Researcher: How does a binder cover a hydrophobic patch bordered by lysines and an arginine, while satisfying the exposed backbone of neighbouring loops? That is the problem at this site on the Pathogenicity locus protein from Methanomassiliicoccales.

The target sequence, possibly one domain of the protein: MGEQEEVVAELMKLPSVSEKCCIGMYLLGIRSIDDLKGKEPDDLYAALQQRKDFYAEPCMHKMLKIAVGMAEKGIVRK

The starting minibinder, 76 residues long: SEKIEEKLEILDELAEQMEEFPPTFEGNKDKFEDLVNNQFDIIEEIVDEGEIGETTTRIVERALDYLAYIYEKYFA

Modeller: All structures and binding changes here come from computation, not experiment. The binder's second helix lays Phe40, Ile43 and Val47 along the target's helical surface from Cys59 to Lys73. Its third helix meets the target loop around Pro15. Binder Asp41 and Asp65 form salt bridges with target Lys62 and Arg77, respectively.

Researcher: Each trial edits the incumbent, the best binder so far. What do Glu26Asp, Leu64Ala and Asp65Ile do to the starting design?

Modeller: Predicted binding is improved, and all three enter the incumbent. Ala64 keeps target Pro15 and Ser16 but gives up Ile66 and Met70. Ile65 trades the salt bridge for packing against target Arg77 and Pro15, plus a backbone hydrogen bond to Pro15. Binder Ala68 now reaches target Ser16 and Val17, suggesting a closer-seated helix. Position 26 makes no lasting contact, and no edit can take sole credit.

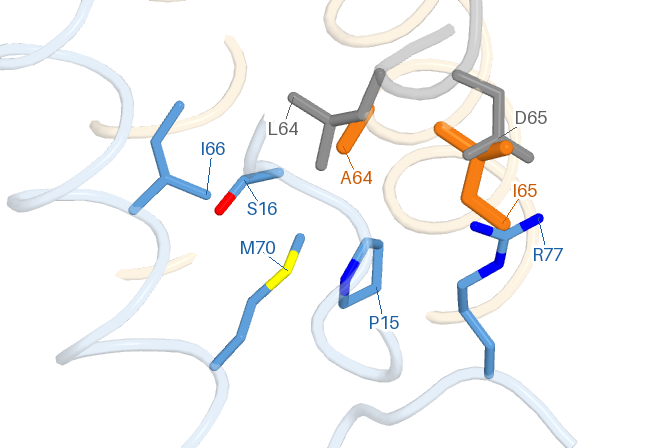
Leu64Ala and Asp65Ile near target Pro15, Ser16 and Arg77, with old side chains gray, new ones orange and target residues blue. Each close-up shows one of several predicted models, with close polar atoms joined by dashes; the text goes by what most predictions agree on, which may be fewer bonds.

Researcher: What about Ala68Phe with Phe75Met?

Modeller: Predicted affinity decreases sharply. Phe68 keeps target Ser16 but exchanges Val17 for Met63 and Ile66, while Met75 loses a faint contact with target Glu57. Packing is also lost elsewhere, including binder Phe40 against target Met63, so the new ring may crowd its neighbours.

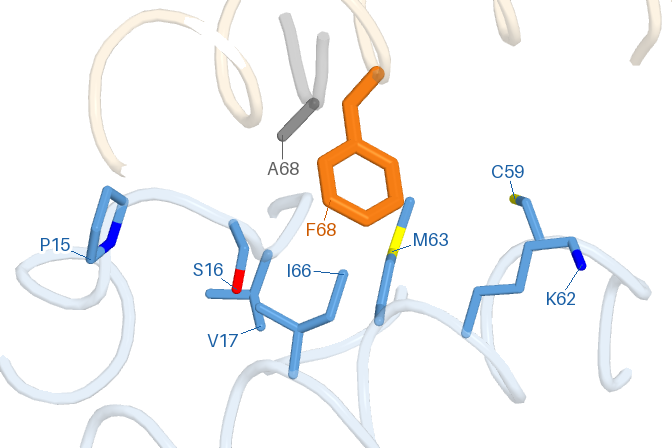
Ala68Phe beside target Ser16, Val17, Met63 and Ile66.

Researcher: And Phe40Asn with Glu72Arg?

Modeller: The predicted effect is strongly negative, with no reliable bound arrangement. In the incumbent, Phe40 covers target Cys59, Lys62, Met63 and Ile66, a surface that small, polar asparagine probably suits poorly. Arginine would remove the like-charge pairing of binder Glu72 with target Glu19, but any benefit is hidden.

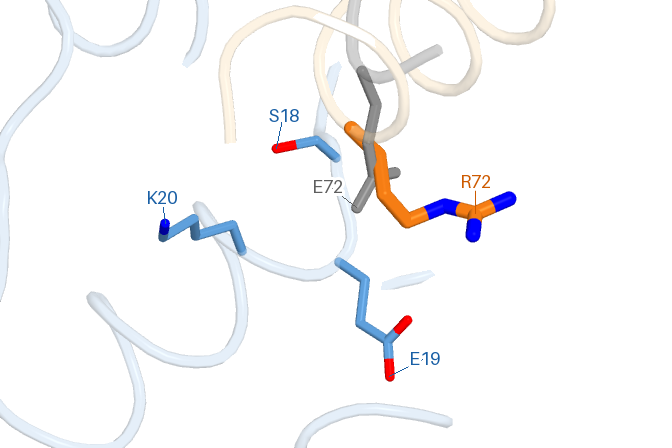
Glu72Arg beside target Ser18, Glu19 and Lys20.

Researcher: How do Glu44Asp, Ala64Val and Tyr71Lys fare?

Modeller: They give a far poorer predicted binder, whose placement is uncertain. The incumbent's Glu44 lies against target Lys65, Ala64 against Pro15 and Ser16, and Tyr71 against Cys59 and Met63. Shorter reach, added bulk or a lost aromatic ring could each contribute.

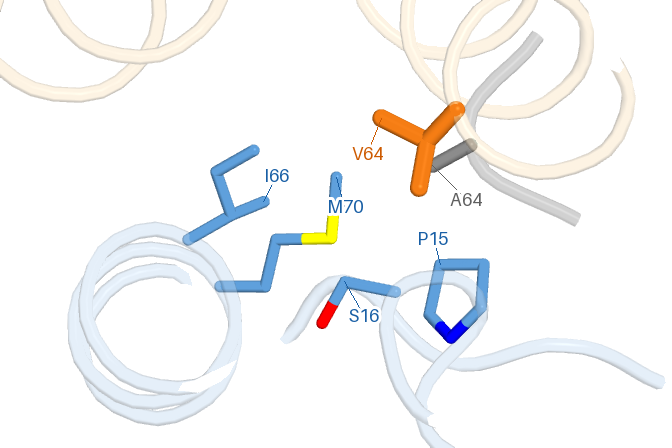
Ala64Val among target Pro15, Ser16, Ile66 and Met70.

Researcher: What happens with Ile43Leu and Glu61Ile?

Modeller: Predicted binding is greatly reduced, and the new contacts cannot be trusted. Binder Ile43 normally meets target Ile66, and binder Glu61 rests on target Pro15 and Ile75. Both replacements are hydrophobic, like those partners, so shape may matter more than hydrophobicity alone.

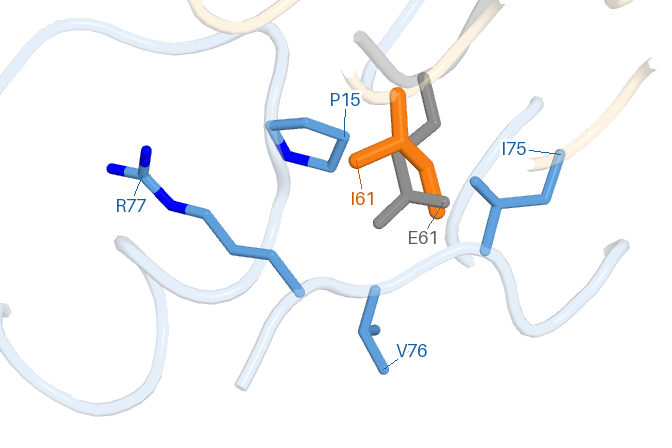
Glu61Ile near target Pro15, Ile75 and Arg77.

Researcher: Suppose the edits are Ile65Gly, Tyr71Asn and Glu72His?

Modeller: That combination is expected to reduce affinity severely, and no dependable complex emerges. Glycine removes the side chain that meets target Pro15 and Arg77, and may loosen the helix. Asparagine removes the ring over target Cys59 and Met63, while histidine alters the partner of target Ser18 and Glu19.

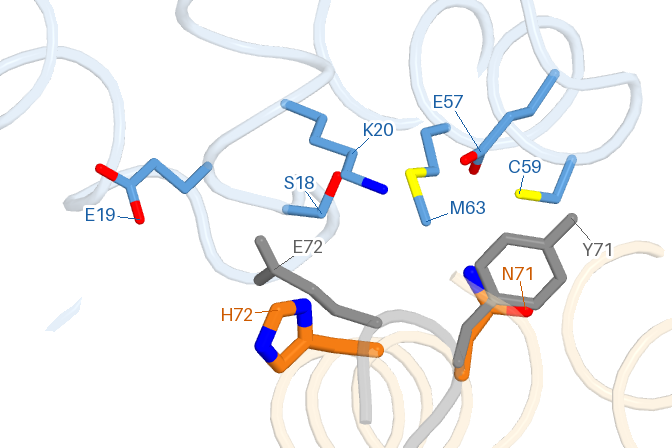
Tyr71Asn and Glu72His near target Ser18, Glu19, Cys59 and Met63.

Researcher: What comes of Val47Trp, Tyr71Trp and Ala76Lys?

Modeller: A large decrease in predicted affinity, with the binder's position unresolved. Binder Val47 fits against target Gly69, Met70 and Lys73, where tryptophan may be too bulky. The other edits also enlarge contacting residues, at target Cys59 and Met63 and at target Lys20, so the cause stays open.

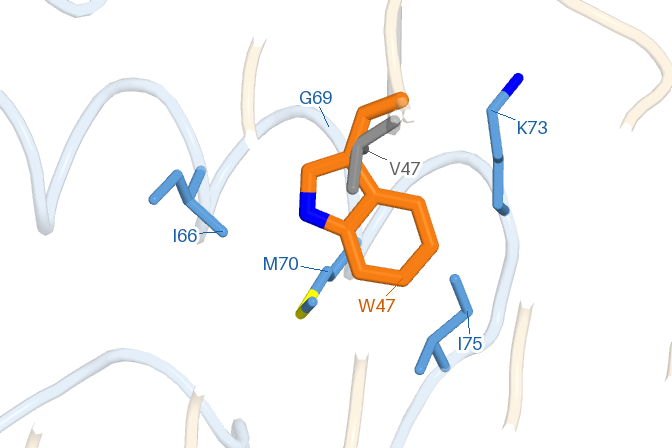
Val47Trp, overlaid on the incumbent's pose, near target Gly69, Met70 and Lys73.

Researcher: How about Ile43Leu, Glu44Gln and Ile65Leu?

Modeller: The predicted effect is heavily negative, leaving no credible docking. The original residues meet target Ile66, Lys65, and Pro15 with Arg77, respectively. Shifted branching or the lost charge near the lysine might matter, but the old contacts do not explain so large a drop.

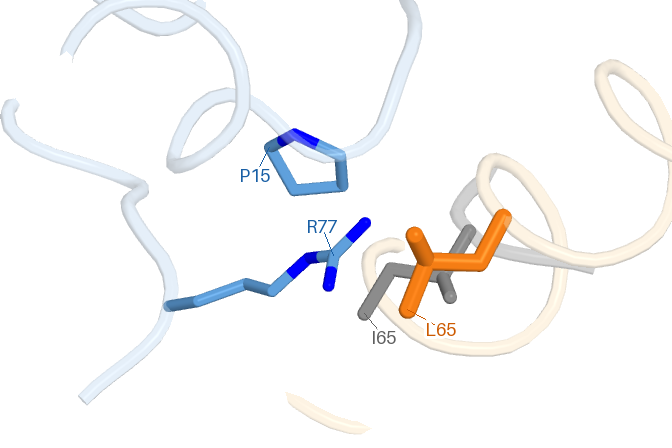
Ile65Leu beside target Pro15 and Arg77.

Researcher: And Glu61Asp, Ala64Met and Ala76Tyr?

Modeller: This is a much poorer predicted binder, without a well-defined orientation. Methionine puts bulk back beside target Pro15 and Ser16, possibly preventing a close approach. Shortening the side chain at target Ile75 or adding a ring by target Lys20 could also contribute.

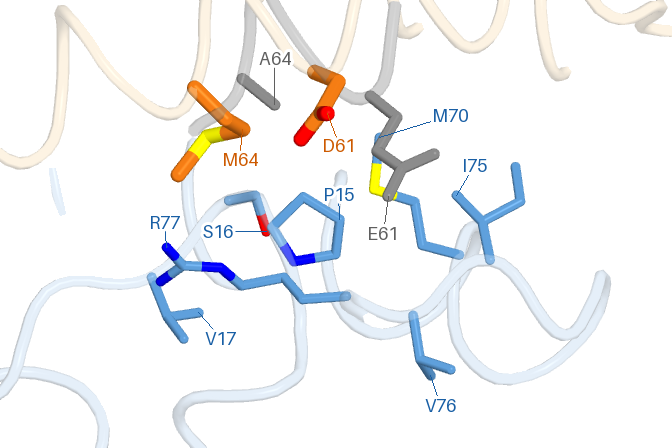
Glu61Asp and Ala64Met, overlaid on the incumbent's pose, near target Pro15, Ser16 and Ile75.

Researcher: What do Phe40Val and Ala76Pro do?

Modeller: Predicted affinity decreases steeply, and the bound geometry is unclear. Valine probably cannot span the patch from target Cys59 to Ile66 as phenylalanine does. Proline may also distort the binder's end, where alanine touches target Lys20.

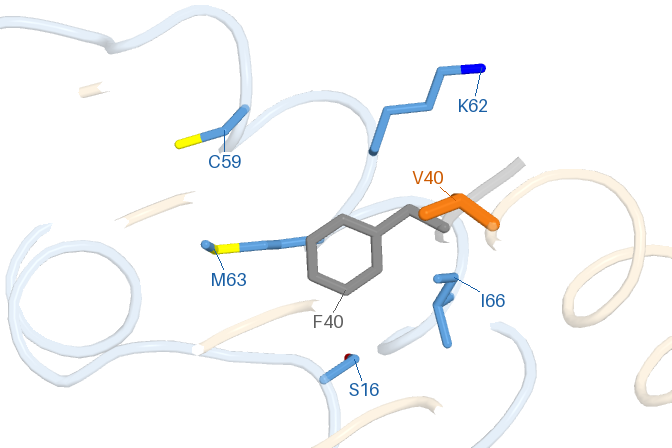
Phe40Val facing target Cys59, Lys62, Met63 and Ile66.

Researcher: What about Phe40Leu with Tyr71Glu?

Modeller: Predicted binding is much reduced, with no trustworthy structure to inspect. Both binder rings that cover target Cys59 and Met63 disappear together. Leucine offers less surface, and glutamate would bring charge to a largely nonpolar patch, either of which could be costly.

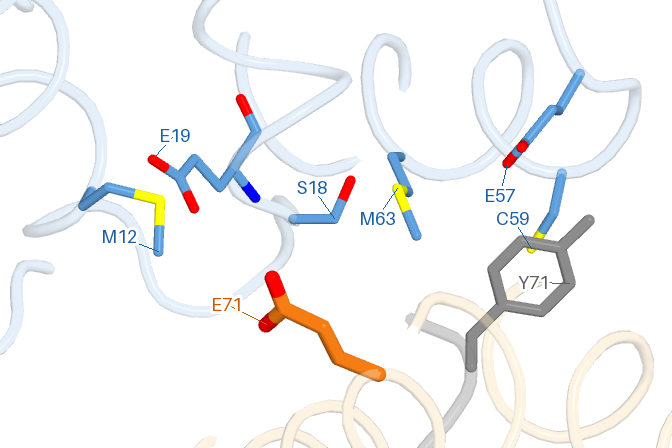
Tyr71Glu, overlaid on the incumbent's pose, near target Glu57, Cys59 and Met63.

Researcher: And Phe40Val paired with Val47Ile?

Modeller: The predicted effect is negative. Val40 retains target Lys62 and Ile66 but loses Cys59 and Met63. Ile47 keeps target Gly69 and Met70 but loses both packing and a backbone hydrogen bond with Lys73. Binder Ile65 also loses its hydrogen bond to target Pro15, suggesting a shift felt across both helices.

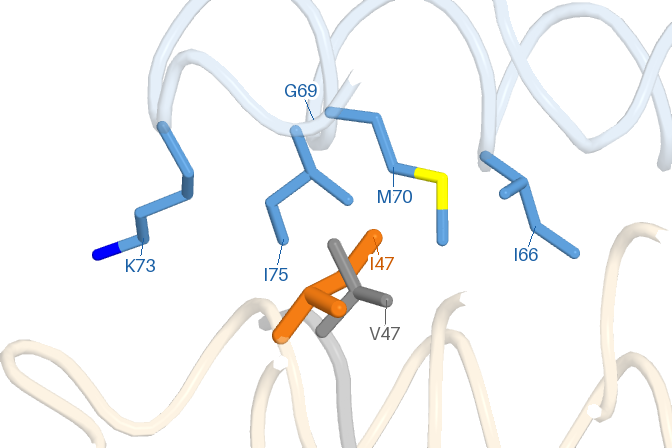
Val47Ile beside target Gly69, Met70 and Lys73.

Researcher: How does the trial of Val47Phe and Ile65Asp turn out?

Modeller: It is expected to reduce affinity greatly. Phe47 gains target Ile75 but leaves Gly69, and binder positions 47, 49 and 50 all lose backbone hydrogen bonds to target Lys73. The ring may push that segment away. Asp65 restores the salt bridge with target Arg77 in place of packing, without rescuing the pair.

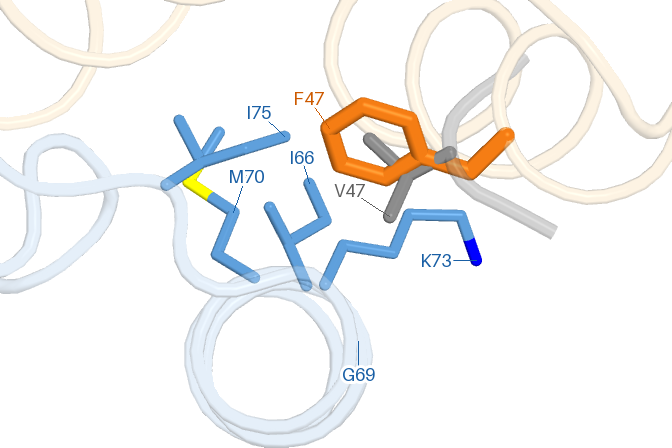
Val47Phe near target Met70, Lys73 and Ile75.

Researcher: What follows from Glu44His and Ile65Tyr?

Modeller: A far poorer predicted binder that cannot be placed reliably. Histidine removes the negative charge beside target Lys65, and tyrosine may fit less well than isoleucine against target Pro15 and Arg77. Their effects cannot be separated.

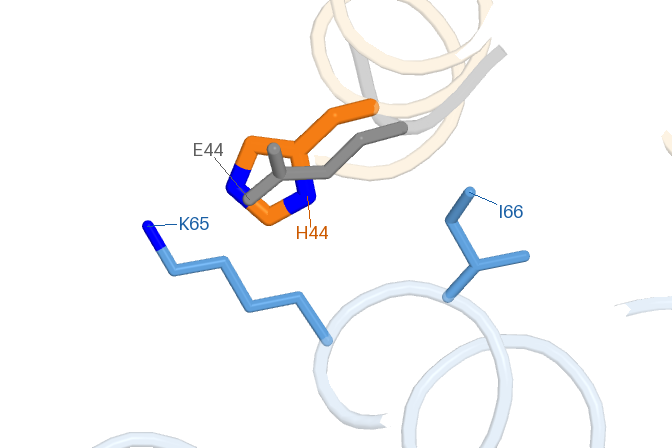
Glu44His, overlaid on the incumbent's pose, beside target Lys65 and Ile66.

Researcher: What about Asn37Ile, Glu49Asn and Glu72Leu?

Modeller: Predicted affinity decreases dramatically, and the interface is uncertain. In the incumbent, Asn37 touches target Lys62, Glu49 makes a backbone hydrogen bond to target Lys73, and Glu72 hydrogen-bonds to the backbone of target Glu19. Leucine's side chain cannot make that last bond, one plausible cost.

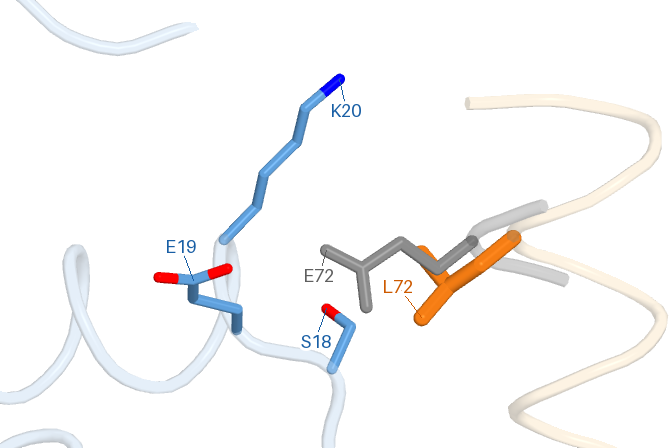
Glu72Leu near target Ser18, Glu19 and Lys20.

Researcher: And Glu16Ala with Gly50Pro?

Modeller: The predicted effect is positive, and both join the incumbent. Pro50 only grazes target Lys73, losing glycine's backbone hydrogen bond, but binder Ile52 now packs against that lysine. Proline may stiffen the loop in a useful shape. Binder position 16 has no stable target contact either way, though alanine could favor its helix.

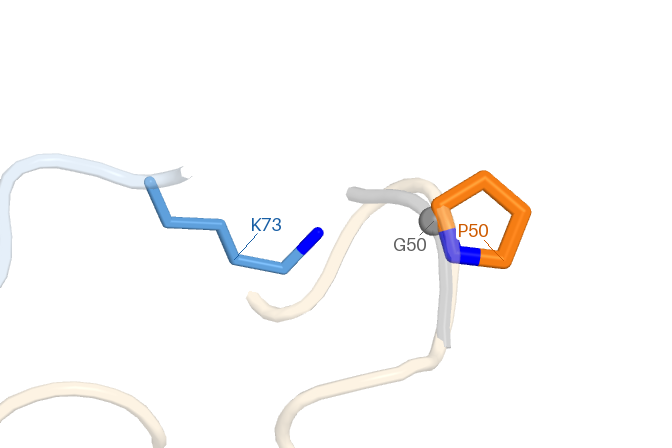
Gly50Pro beside target Lys73.

Researcher: How do Asn37Gln, Glu61Asp and Tyr71Arg compare with that incumbent?

Modeller: Predicted binding is sharply reduced, with no convincing bound model. Arginine puts charge where binder Tyr71 covers target Cys59 and Met63, which may be unfavorable. The altered side-chain lengths beside target Lys62, and beside Pro15 and Ile75, could share the blame.

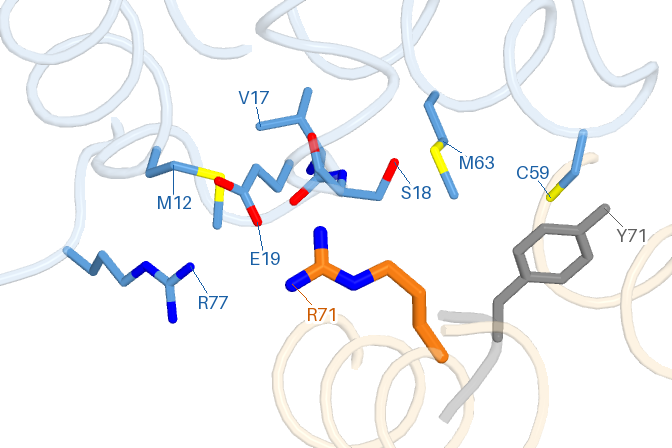
Tyr71Arg, overlaid on the incumbent's pose, near target Glu19, Cys59 and Met63.

Researcher: What happens with Thr24Asp and Ile43Leu?

Modeller: Predicted affinity decreases. Leu43 merely brushes target Ile66, which isoleucine packs against, and binder Glu44 loses its contact with the same residue. Isoleucine's branching probably fits better, although the edit at position 24, which has no persistent target contact, could act indirectly.

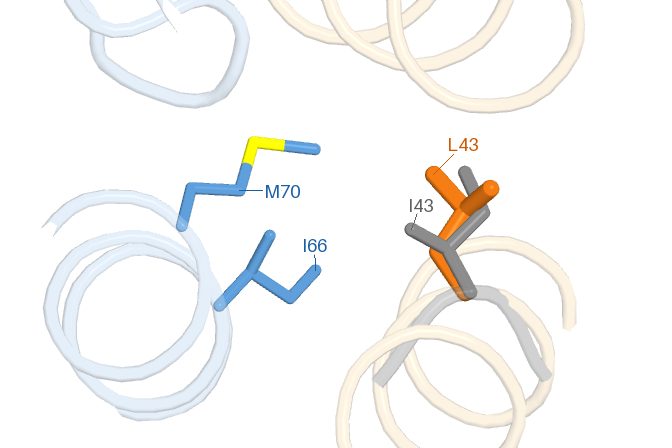
Ile43Leu near target Ile66 and Met70.

Researcher: What about Glu44Phe with Ala68Val?

Modeller: The pair is expected to enhance affinity, and both are kept. Phe44 meets target Lys65 and Ile66 as glutamate does, but offers a broader nonpolar face. Val68 extends alanine's contact with target Ser16 to Val17 and Ser18, perhaps filling space that phenylalanine overfills. Binder Tyr71 gains a hydrogen bond to target Glu57, while binder Glu61 leaves target Ile75. Either edit, or both, may supply the gain.

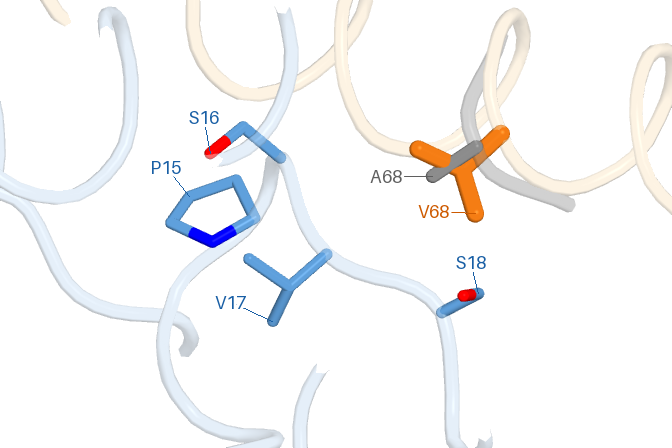
Ala68Val along target Pro15, Ser16, Val17 and Ser18.

Researcher: Which design is best overall?

Modeller: The one carrying Glu16Ala, Glu26Asp, Glu44Phe, Gly50Pro, Leu64Ala, Asp65Ile and Ala68Val. It is a far better predicted binder than the start, with a confidently modelled interface.

Its sequence: SEKIEEKLEILDELAAQMEEFPPTFDGNKDKFEDLVNNQFDIIFEIVDEPEIGETTTRIVERAAIYLVYIYEKYFA

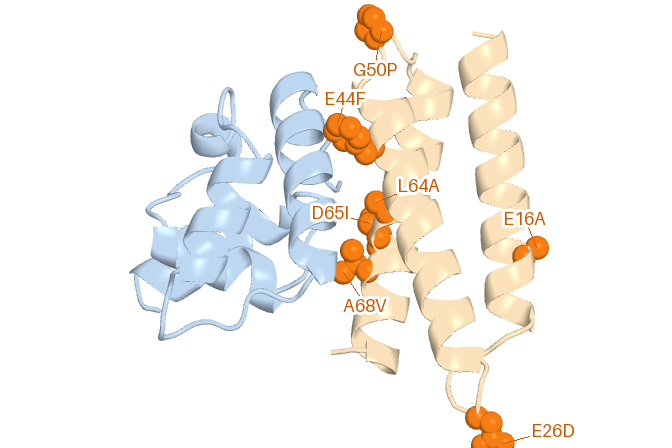
The whole final complex, with the target pale blue, the binder pale orange and side chains that differ from the start as orange spheres.

Researcher: So what does this target want from a binder?

Modeller: The predictions favor closely fitted nonpolar packing from two helices, although grouped edits make each preference an inference. On the binder's second helix, they favor aromatic Phe40 and Phe44 and branched Ile43 around target Ile66, with compact Val47 against target Gly69 and Met70. On the third, they favor small Ala64 and branched Ile65 and Val68 along the target's Pro15 to Ser18 loop, with Tyr71 over target Cys59 and Met63. At the polar rim, binder Asp41 pairs with target Lys62, binder Glu61 and Glu72 rest on target Pro15 and Ser18, and binder positions 47 and 49 make backbone hydrogen bonds to target Lys73.

They disfavor combinations that shrink binder Phe40, replace Tyr71, put leucine at 43, enlarge 47 or 64, or place a phenyl ring at 68. Nor does every positive target residue need an acidic partner: the best predicted design meets target Lys65 and Arg77 with hydrophobic side chains.